The surface this nanobody covered was mostly helical: a stretch near the target's N-terminus, the helices toward its C-terminus and a few adjoining loop residues. The target was a tRNA-specific adenosine deaminase from a Chlorobiota bacterium. Every structure and binding outcome here is a computed best guess, and none was measured.

Target sequence: MTSEHEQYHQYFMTLALEQARIAYDCGEVPIGAIIVHNGDVISSGYNKTEQLQQSSAHAEIEAIESACTYLGTRRLQNTQLYVTLEPCTMCAGAIILARIPTVIYGAKDVKSGAVHSLYTLLHDTRLNHQCTVIDNILAMESQALLSSFFTSLRSGTIKKSSDILKKI

Starting nanobody: QVQLVESGGGLVQPGGSLRLSCAASGFTFILYSMYWVRQAPGKGPEWLSHMDHLGKDAKYTDSVKGRFTISRDNAKNTLYLQMNSLKPDDTAVYYCVAESIILYDEIYWGQGTQVTVSS

Predicted complex (target, then binder):
Amino acid sequence: MTSEHEQYHQYFMTLALEQARIAYDCGEVPIGAIIVHNGDVISSGYNKTEQLQQSSAHAEIEAIESACTYLGTRRLQNTQLYVTLEPCTMCAGAIILARIPTVIYGAKDVKSGAVHSLYTLLHDTRLNHQCTVIDNILAMESQALLSSFFTSLRSGTIKKSSDILKKI
Amino acid sequence: QVQLVESGGGLVQPGGSLRLSCAASGFTFILYSMYWVRQAPGKGPEWLSHMDHLGKDAKYTDSVKGRFTISRDNAKNTLYLQMNSLKPDDTAVYYCVAESIILYDEIYWGQGTQVTVSS
């Protein structure tokens, strides 16, 4: 991947990470997603399973449904999905049904990931749609955010804004 | 290893200009908002300016508005402060500070560069 190509994906993954931080601040597992169409962000989503008490309230599902509404179509041609964590089986299925041509993800999900970890659903030639997949975009940063969240849950510690003036 | 290295300080006459640079390495620059902070002799630190991680929003403390301009070049991992119409009261050590947009309590400081405004 060229330097310009990687910078392009890092820019949009930064925007997905902003969504993940919103989830963090709401007490949700910090996963975020955006959908890009012709270079423009047309939708976003973040994990809402705890807020909504809905097992399907994943970042990808919100982004996909919002993009379909925005474009007025169930098929998201000429789009790219950016998501901070490898899609699970449900979200990989939703990606396939929406015919999203390109998926970019951050950290792998060794426990639930359906793209490279447990399954390879987005490359399965038996299905009537396959994706171009780019992995490992800001993966360390995505993993750090996830790890920070689970550490804060175990400790019961509420994070606070830093006071930058106390470091001198 | 994380580094923020300020440069461009020095001695300048009142009314003069300086441009400070801050070269960042060892972390993903686009995930950090950036500050300029100064500390005059015998004083506590004073924040001066802030720029978001994408370089779209800039804020300034009142004492430097209209005279100082913050900017960043995310391709070069560099933060800048253009300082115009310098006054003796601007004499201080100037620090570049990076704050993560995704992790609480992840802040990095440079070692500072001296700016002296004197006849």

Numbering runs sequentially along each chain, not by an antibody scheme. Mutated residues always belong to the binder.

## Round 1: CDR2

Histidine 53 went to serine and lysine 56 to arginine. His53 had hydrogen-bonded to the target's Glu18, while Lys56 only grazed its Tyr11. Predicted binding went up, and both mutations were carried forward.

Ser53 made little contact, but Arg56 formed a salt bridge with Glu18. The binder's Leu54 also settled against the target's Thr14 and Leu15, and its Leu31 reached Leu138, though its Ile30 eased off Tyr11. The charge pair plausibly helped, but this round alone could not apportion credit.

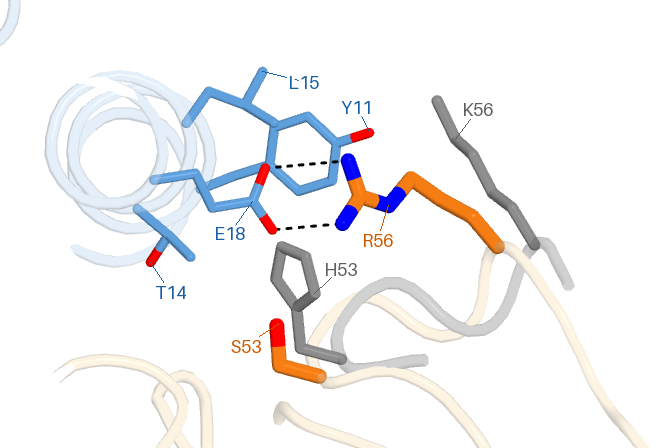
Histidine 53 to serine and lysine 56 to arginine near target Tyr11 and Glu18, with old side chains gray, new ones orange and target residues blue. Here and below, any dashes link polar atoms that lie close in one sampled model; a bond that most other predictions lack is treated as absent in the text.

## Round 2: CDR3

Leucine 103, which rested on the target's Ala144, became proline. In brief, the prediction was much worse. No reliable complex emerged. Proline restricts the backbone and lacks an amide hydrogen, so it may have distorted the loop.

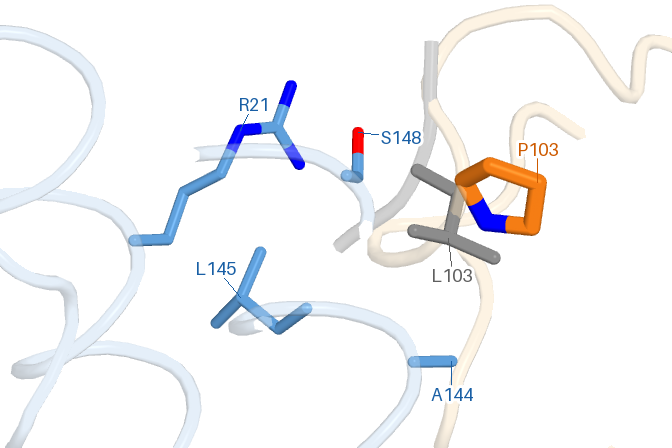
Leucine 103 to proline near target Ala144 and Leu145.

## Round 3: CDR1 and CDR2

Threonine 28 went to lysine and arginine 56 to histidine. Thr28 had hydrogen-bonded to and packed against the target's Glu141, and Arg56 had paired with its Glu18. The computed verdict was severe impairment. The model could not place the binder with confidence, and with two polar contacts altered together, neither could be singled out.

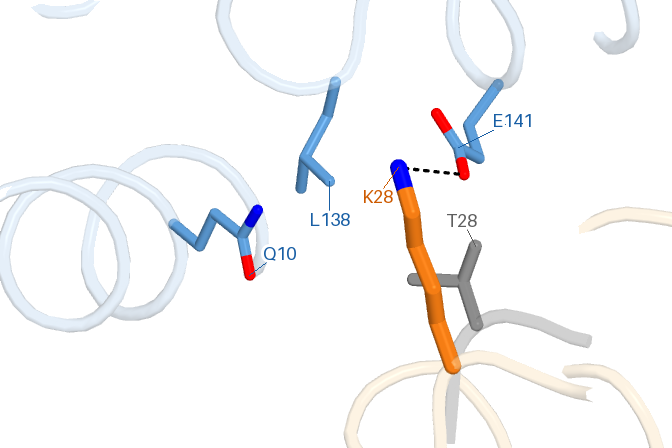
Threonine 28 to lysine near target Gln10, Leu138 and Glu141.

## Round 4: CDR3

Tyrosine 104 became phenylalanine. The tyrosine had hydrogen-bonded to the target's Arg21 and Asp25 and lain against Arg21, Tyr24 and Lys159 through Ser161. The mutation likely made a looser binder than the running best, according to the model. Phe104 kept the packing but lost both hydrogen bonds, suggesting that this charged patch rewarded a polar group.

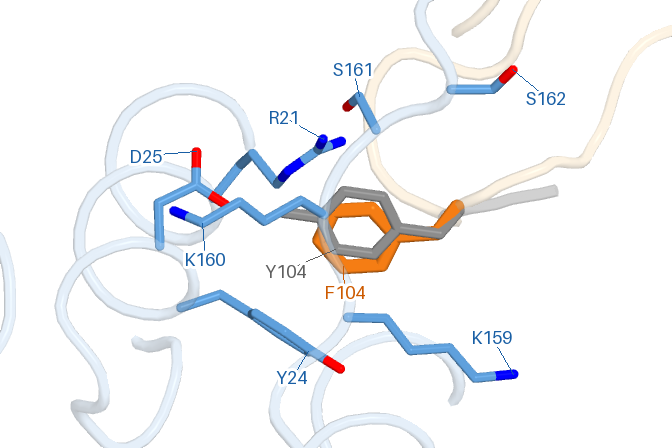
Tyrosine 104 to phenylalanine near target Arg21, Tyr24 and Asp25.

## Round 5: CDR2

Arginine 56, the partner of the target's Glu18, went to histidine on its own. Computationally, this variant bound very unfavorably compared with the running best.

His56 leaned on the target's Tyr11 instead. The binder's Leu103 gained Leu145, while its Leu31 lost Leu138. Shorter and mostly uncharged, histidine presumably could not replace the salt bridge. This loss could have been enough to explain round 3, leaving Lys28 unjudged.

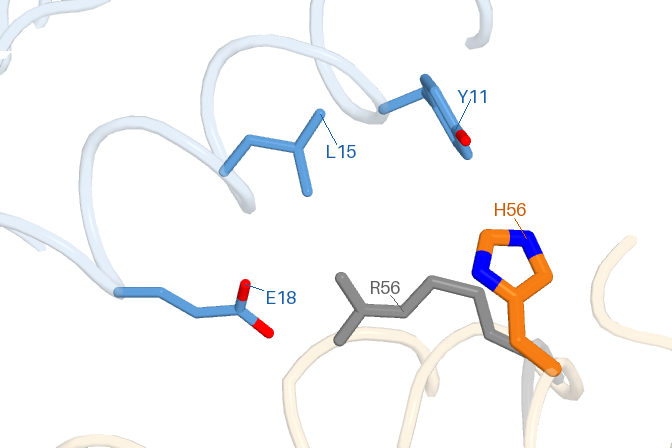
Arginine 56 to histidine near target Tyr11, Leu15 and Glu18.

## Round 6: CDR3

Leucine 103 went to valine and tyrosine 104 to tryptophan. The leucine had touched the target's Ala144, and the tyrosine had bonded to its Arg21 and Asp25. This binder was predicted to stick far worse than the running best. Without a trustworthy pose, valine's shorter reach and tryptophan's bulk both remained possible causes.

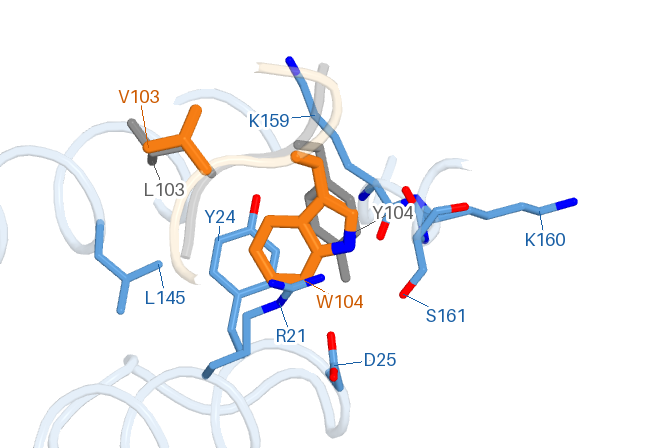
Leucine 103 to valine and tyrosine 104 to tryptophan near target Arg21, Tyr24 and Leu145.

## Round 7: CDR3

Isoleucine 101, whose backbone hydrogen-bonded to the target's Arg21, became leucine. Modelled binding dropped sharply. Leu101 kept that bond and even added packing on the target's Glu18, so the contacts did not explain the result.

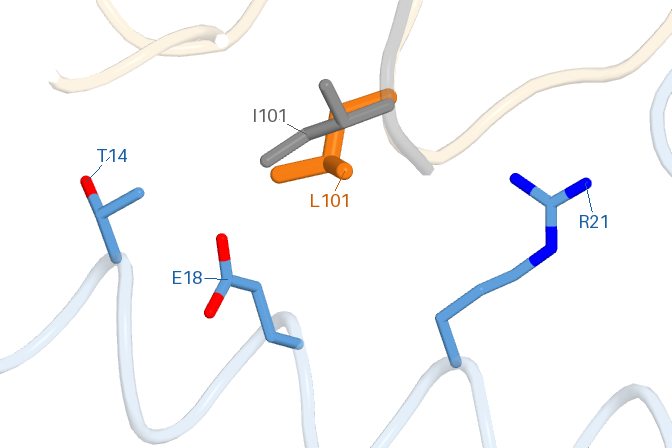
Isoleucine 101 to leucine near target Thr14, Glu18 and Arg21.

## Round 8: CDR2

Serine 53 went to alanine and arginine 56 to glutamate. Ser53 had only brushed the target's Thr14 and Glu18, whereas Arg56 held the salt bridge. Summed up, the prediction was far worse.

Ala53 made no lasting contact, and Glu56 just skimmed the target's Tyr11. Reversing the charge near Glu18 was the likelier cause, although the alanine was never tested alone.

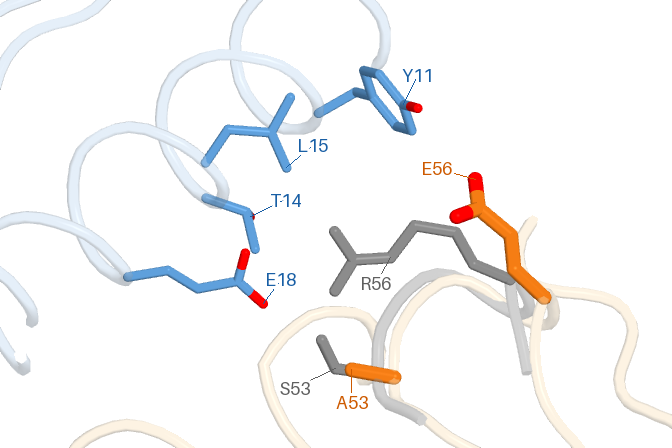
Serine 53 to alanine and arginine 56 to glutamate near target Tyr11 and Glu18.

## Round 9: CDR2

Leucine 54, which nestled against the target's Tyr11, Thr14 and Leu15, became arginine. The model's verdict on binding was a large impairment.

Arg54 kept only Leu15 of those three and took over the salt bridge to Glu18, which Arg56 lost. The binder's Leu31 also left Leu138, and new packing by Ile30, Ile101 and Ile102 did not compensate. The second arginine apparently competed for one carboxylate while sacrificing a good hydrophobic fit.

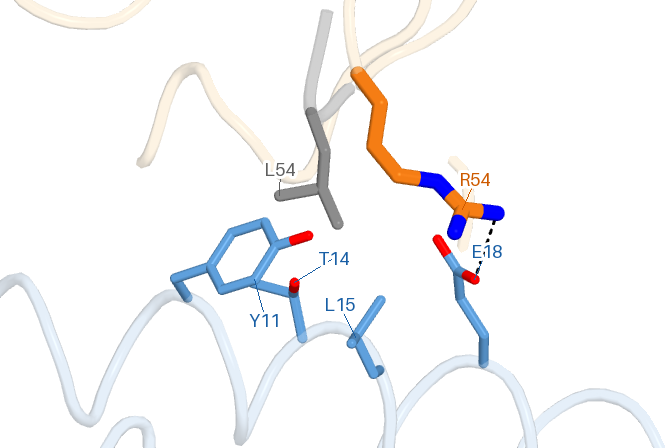
Leucine 54 to arginine near target Tyr11, Thr14, Leu15 and Glu18.

## Round 10: CDR3

Glutamate 99 went to tyrosine and tyrosine 104 to tryptophan. Glu99 had lightly touched the target's Ser162 and Ile164, while Tyr104 bonded to its Arg21 and Asp25. The pair was expected to make a much looser binder. No dependable pose was found. Two larger side chains may have crowded the loop, and Trp104 was suspect after round 6, but it was never isolated.

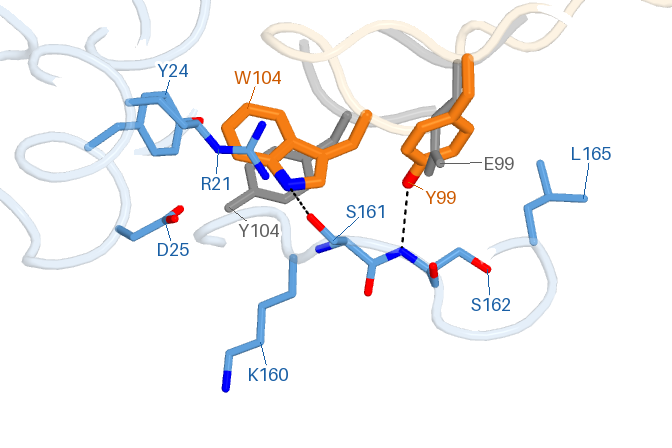
Glutamate 99 to tyrosine and tyrosine 104 to tryptophan near target Arg21, Tyr24 and Ser162.

## Round 11: CDR2

Arginine 56, salt-bridged to the target's Glu18, went back to lysine. In the computation, this variant compared very poorly with the running best.

Lys56 hydrogen-bonded to the target's Tyr11 instead of pairing with Glu18. Positive charge alone therefore seemed insufficient, and arginine's longer reach and broad guanidinium group probably mattered. With Ser53 still present, this also pointed to Arg56 as essential to the gain in round 1.

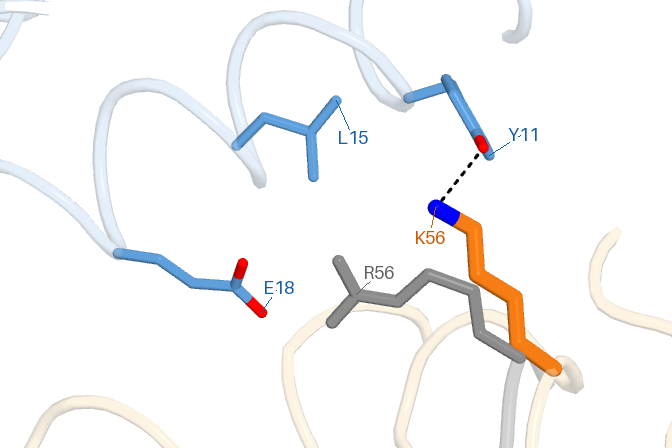
Arginine 56 to lysine near target Tyr11, Leu15 and Glu18.

## Round 12: CDR1

Tyrosine 35, which lay against the target's Ile164, became phenylalanine. This binder was predicted to stick about as well as the running best, and the mutation was not kept. Phe35 made the same contact, so the hydroxyl appeared dispensable against this nonpolar partner.

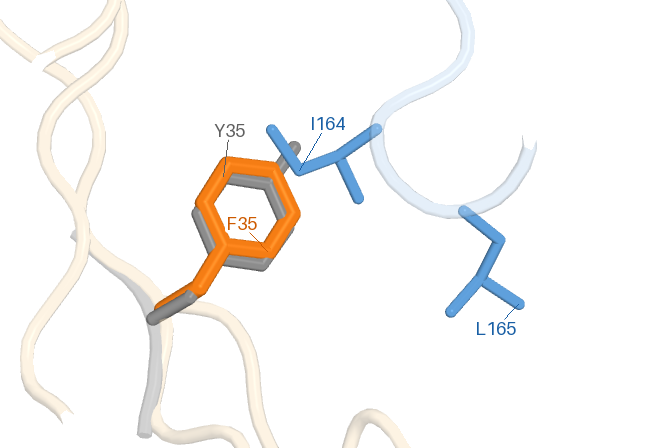
Tyrosine 35 to phenylalanine near target Ile164 and Leu165.

## Round 13: CDR3

Isoleucine 102 went to leucine and tyrosine 104 to aspartate. Ile102 had packed on the target's Glu141 and Leu145, with a backbone bond to Arg21. Tyr104 had bonded to Arg21 and Asp25 and covered Tyr24 and Lys159 through Ser161. Predicted binding rose, and both mutations joined the running best.

Leu102 kept the old contacts and added Leu17. Asp104 gave up most of the ring's packing but formed a salt bridge with Arg21 and still touched Lys159. There were apparent costs: the binder's Leu31 lost Leu17, its Ile101 lost the bond to Arg21, and its Asp52 sat near the like-charged Glu18. Better packing, the new charge pair or both may have outweighed them.

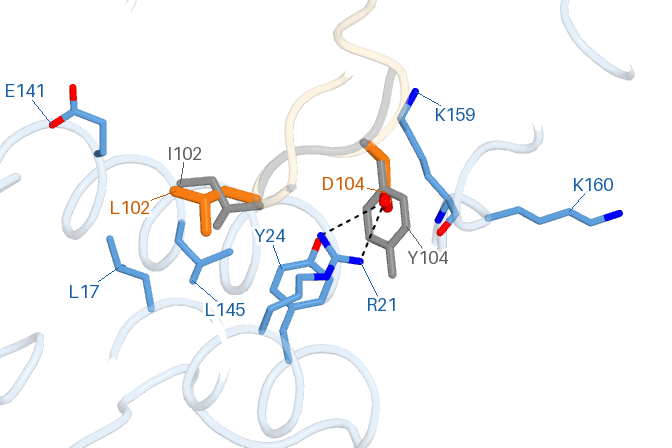
Isoleucine 102 to leucine and tyrosine 104 to aspartate near target Leu17, Arg21 and Leu145.

## Round 14: CDR3

Leucine 102 went to lysine and aspartate 104 to valine. The leucine had sat among the target's Leu17, Glu141 and Leu145, and the aspartate had paired with its Arg21. The forecast was, simply put, much worse. The model settled on no convincing complex. Placing a charge among leucines and removing a salt bridge could each have contributed.

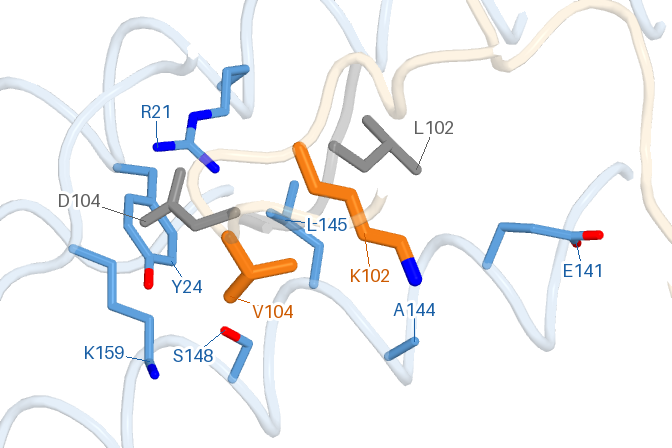
Leucine 102 to lysine and aspartate 104 to valine, laid onto the earlier design's pose near target Arg21, Glu141 and Leu145.

## Round 15: CDR1

Isoleucine 30 went to glutamine and tyrosine 35 to methionine. Ile30 had been in faint contact with the target's Gln10, Tyr11 and Thr14, and Tyr35 had rested on its Ile164. The computed verdict was a heavy loss of binding.

Gln30 gained a hydrogen bond to Gln10 and Met35 still met Ile164, so the contacts offered no explanation. Position 35 may have needed a ring, but the pairing left that open.

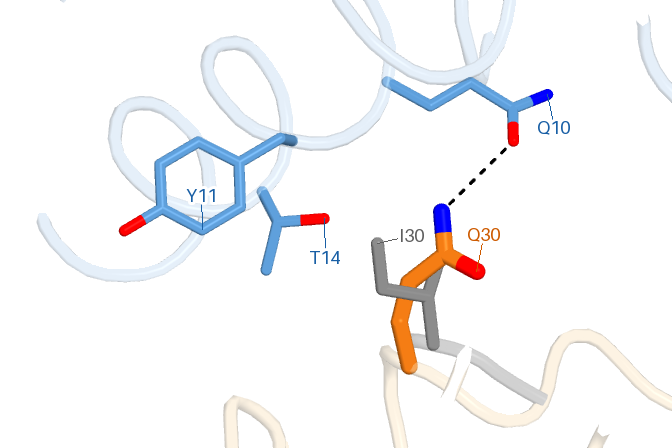
Isoleucine 30 to glutamine near target Gln10, Tyr11 and Thr14.

## Round 16: CDR1

Leucine 31, which packed against the target's Thr14, Leu138 and Glu141, became valine. The model made this a tighter binder than the running best, and the mutation was kept.

Val31 retained only Glu141, but the binder's Ile30 now packed on the target's Gln10 and Leu138. The smaller side chain probably let its neighbor settle in.

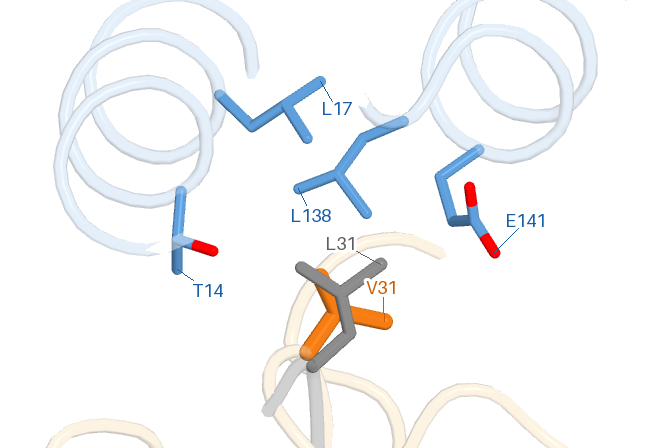
Leucine 31 to valine near target Thr14, Leu138 and Glu141.

## What the predictions favored

The best design overall came from round 16 and carried Val31, Ser53, Arg56, Leu102 and Asp104. It was predicted to bind far better than the start, with a confidently modelled interface.

Final nanobody: QVQLVESGGGLVQPGGSLRLSCAASGFTFIVYSMYWVRQAPGKGPEWLSHMDSLGRDAKYTDSVKGRFTISRDNAKNTLYLQMNSLKPDDTAVYYCVAESILLDDEIYWGQGTQVTVSS

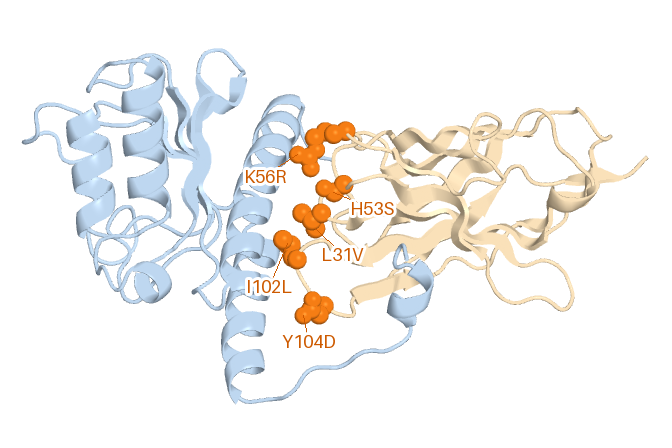
The final complex, with the target pale blue, the binder pale orange and side chains that differ from the start as orange spheres.

The predictions favored charge pairs flanked by fitted nonpolar side chains. The clearest preference was arginine at binder position 56 for the target's Glu18, beside Leu54 on Tyr11, Thr14 and Leu15. In CDR3, they favored leucine at 102 against Leu17 and Leu145, together with aspartate at 104 facing Arg21, with Ile101 and Leu103 left alone.

In CDR1, they favored a compact valine at 31 beside Ile30, with Thr28 bonding to the target's Glu141. Either tyrosine or phenylalanine served at 35. The framework's Trp47 and Trp109 covered the target's Leu165 and Ile164 in the final model, but were never varied.

The changes to avoid, by these predictions, were histidine or lysine at 56, a competing arginine at 54, leucine at 101, proline at 103 and phenylalanine at 104. Glutamate at 56, lysine at 102 and tryptophan or valine at 104 also looked risky, though each appeared only alongside another mutation.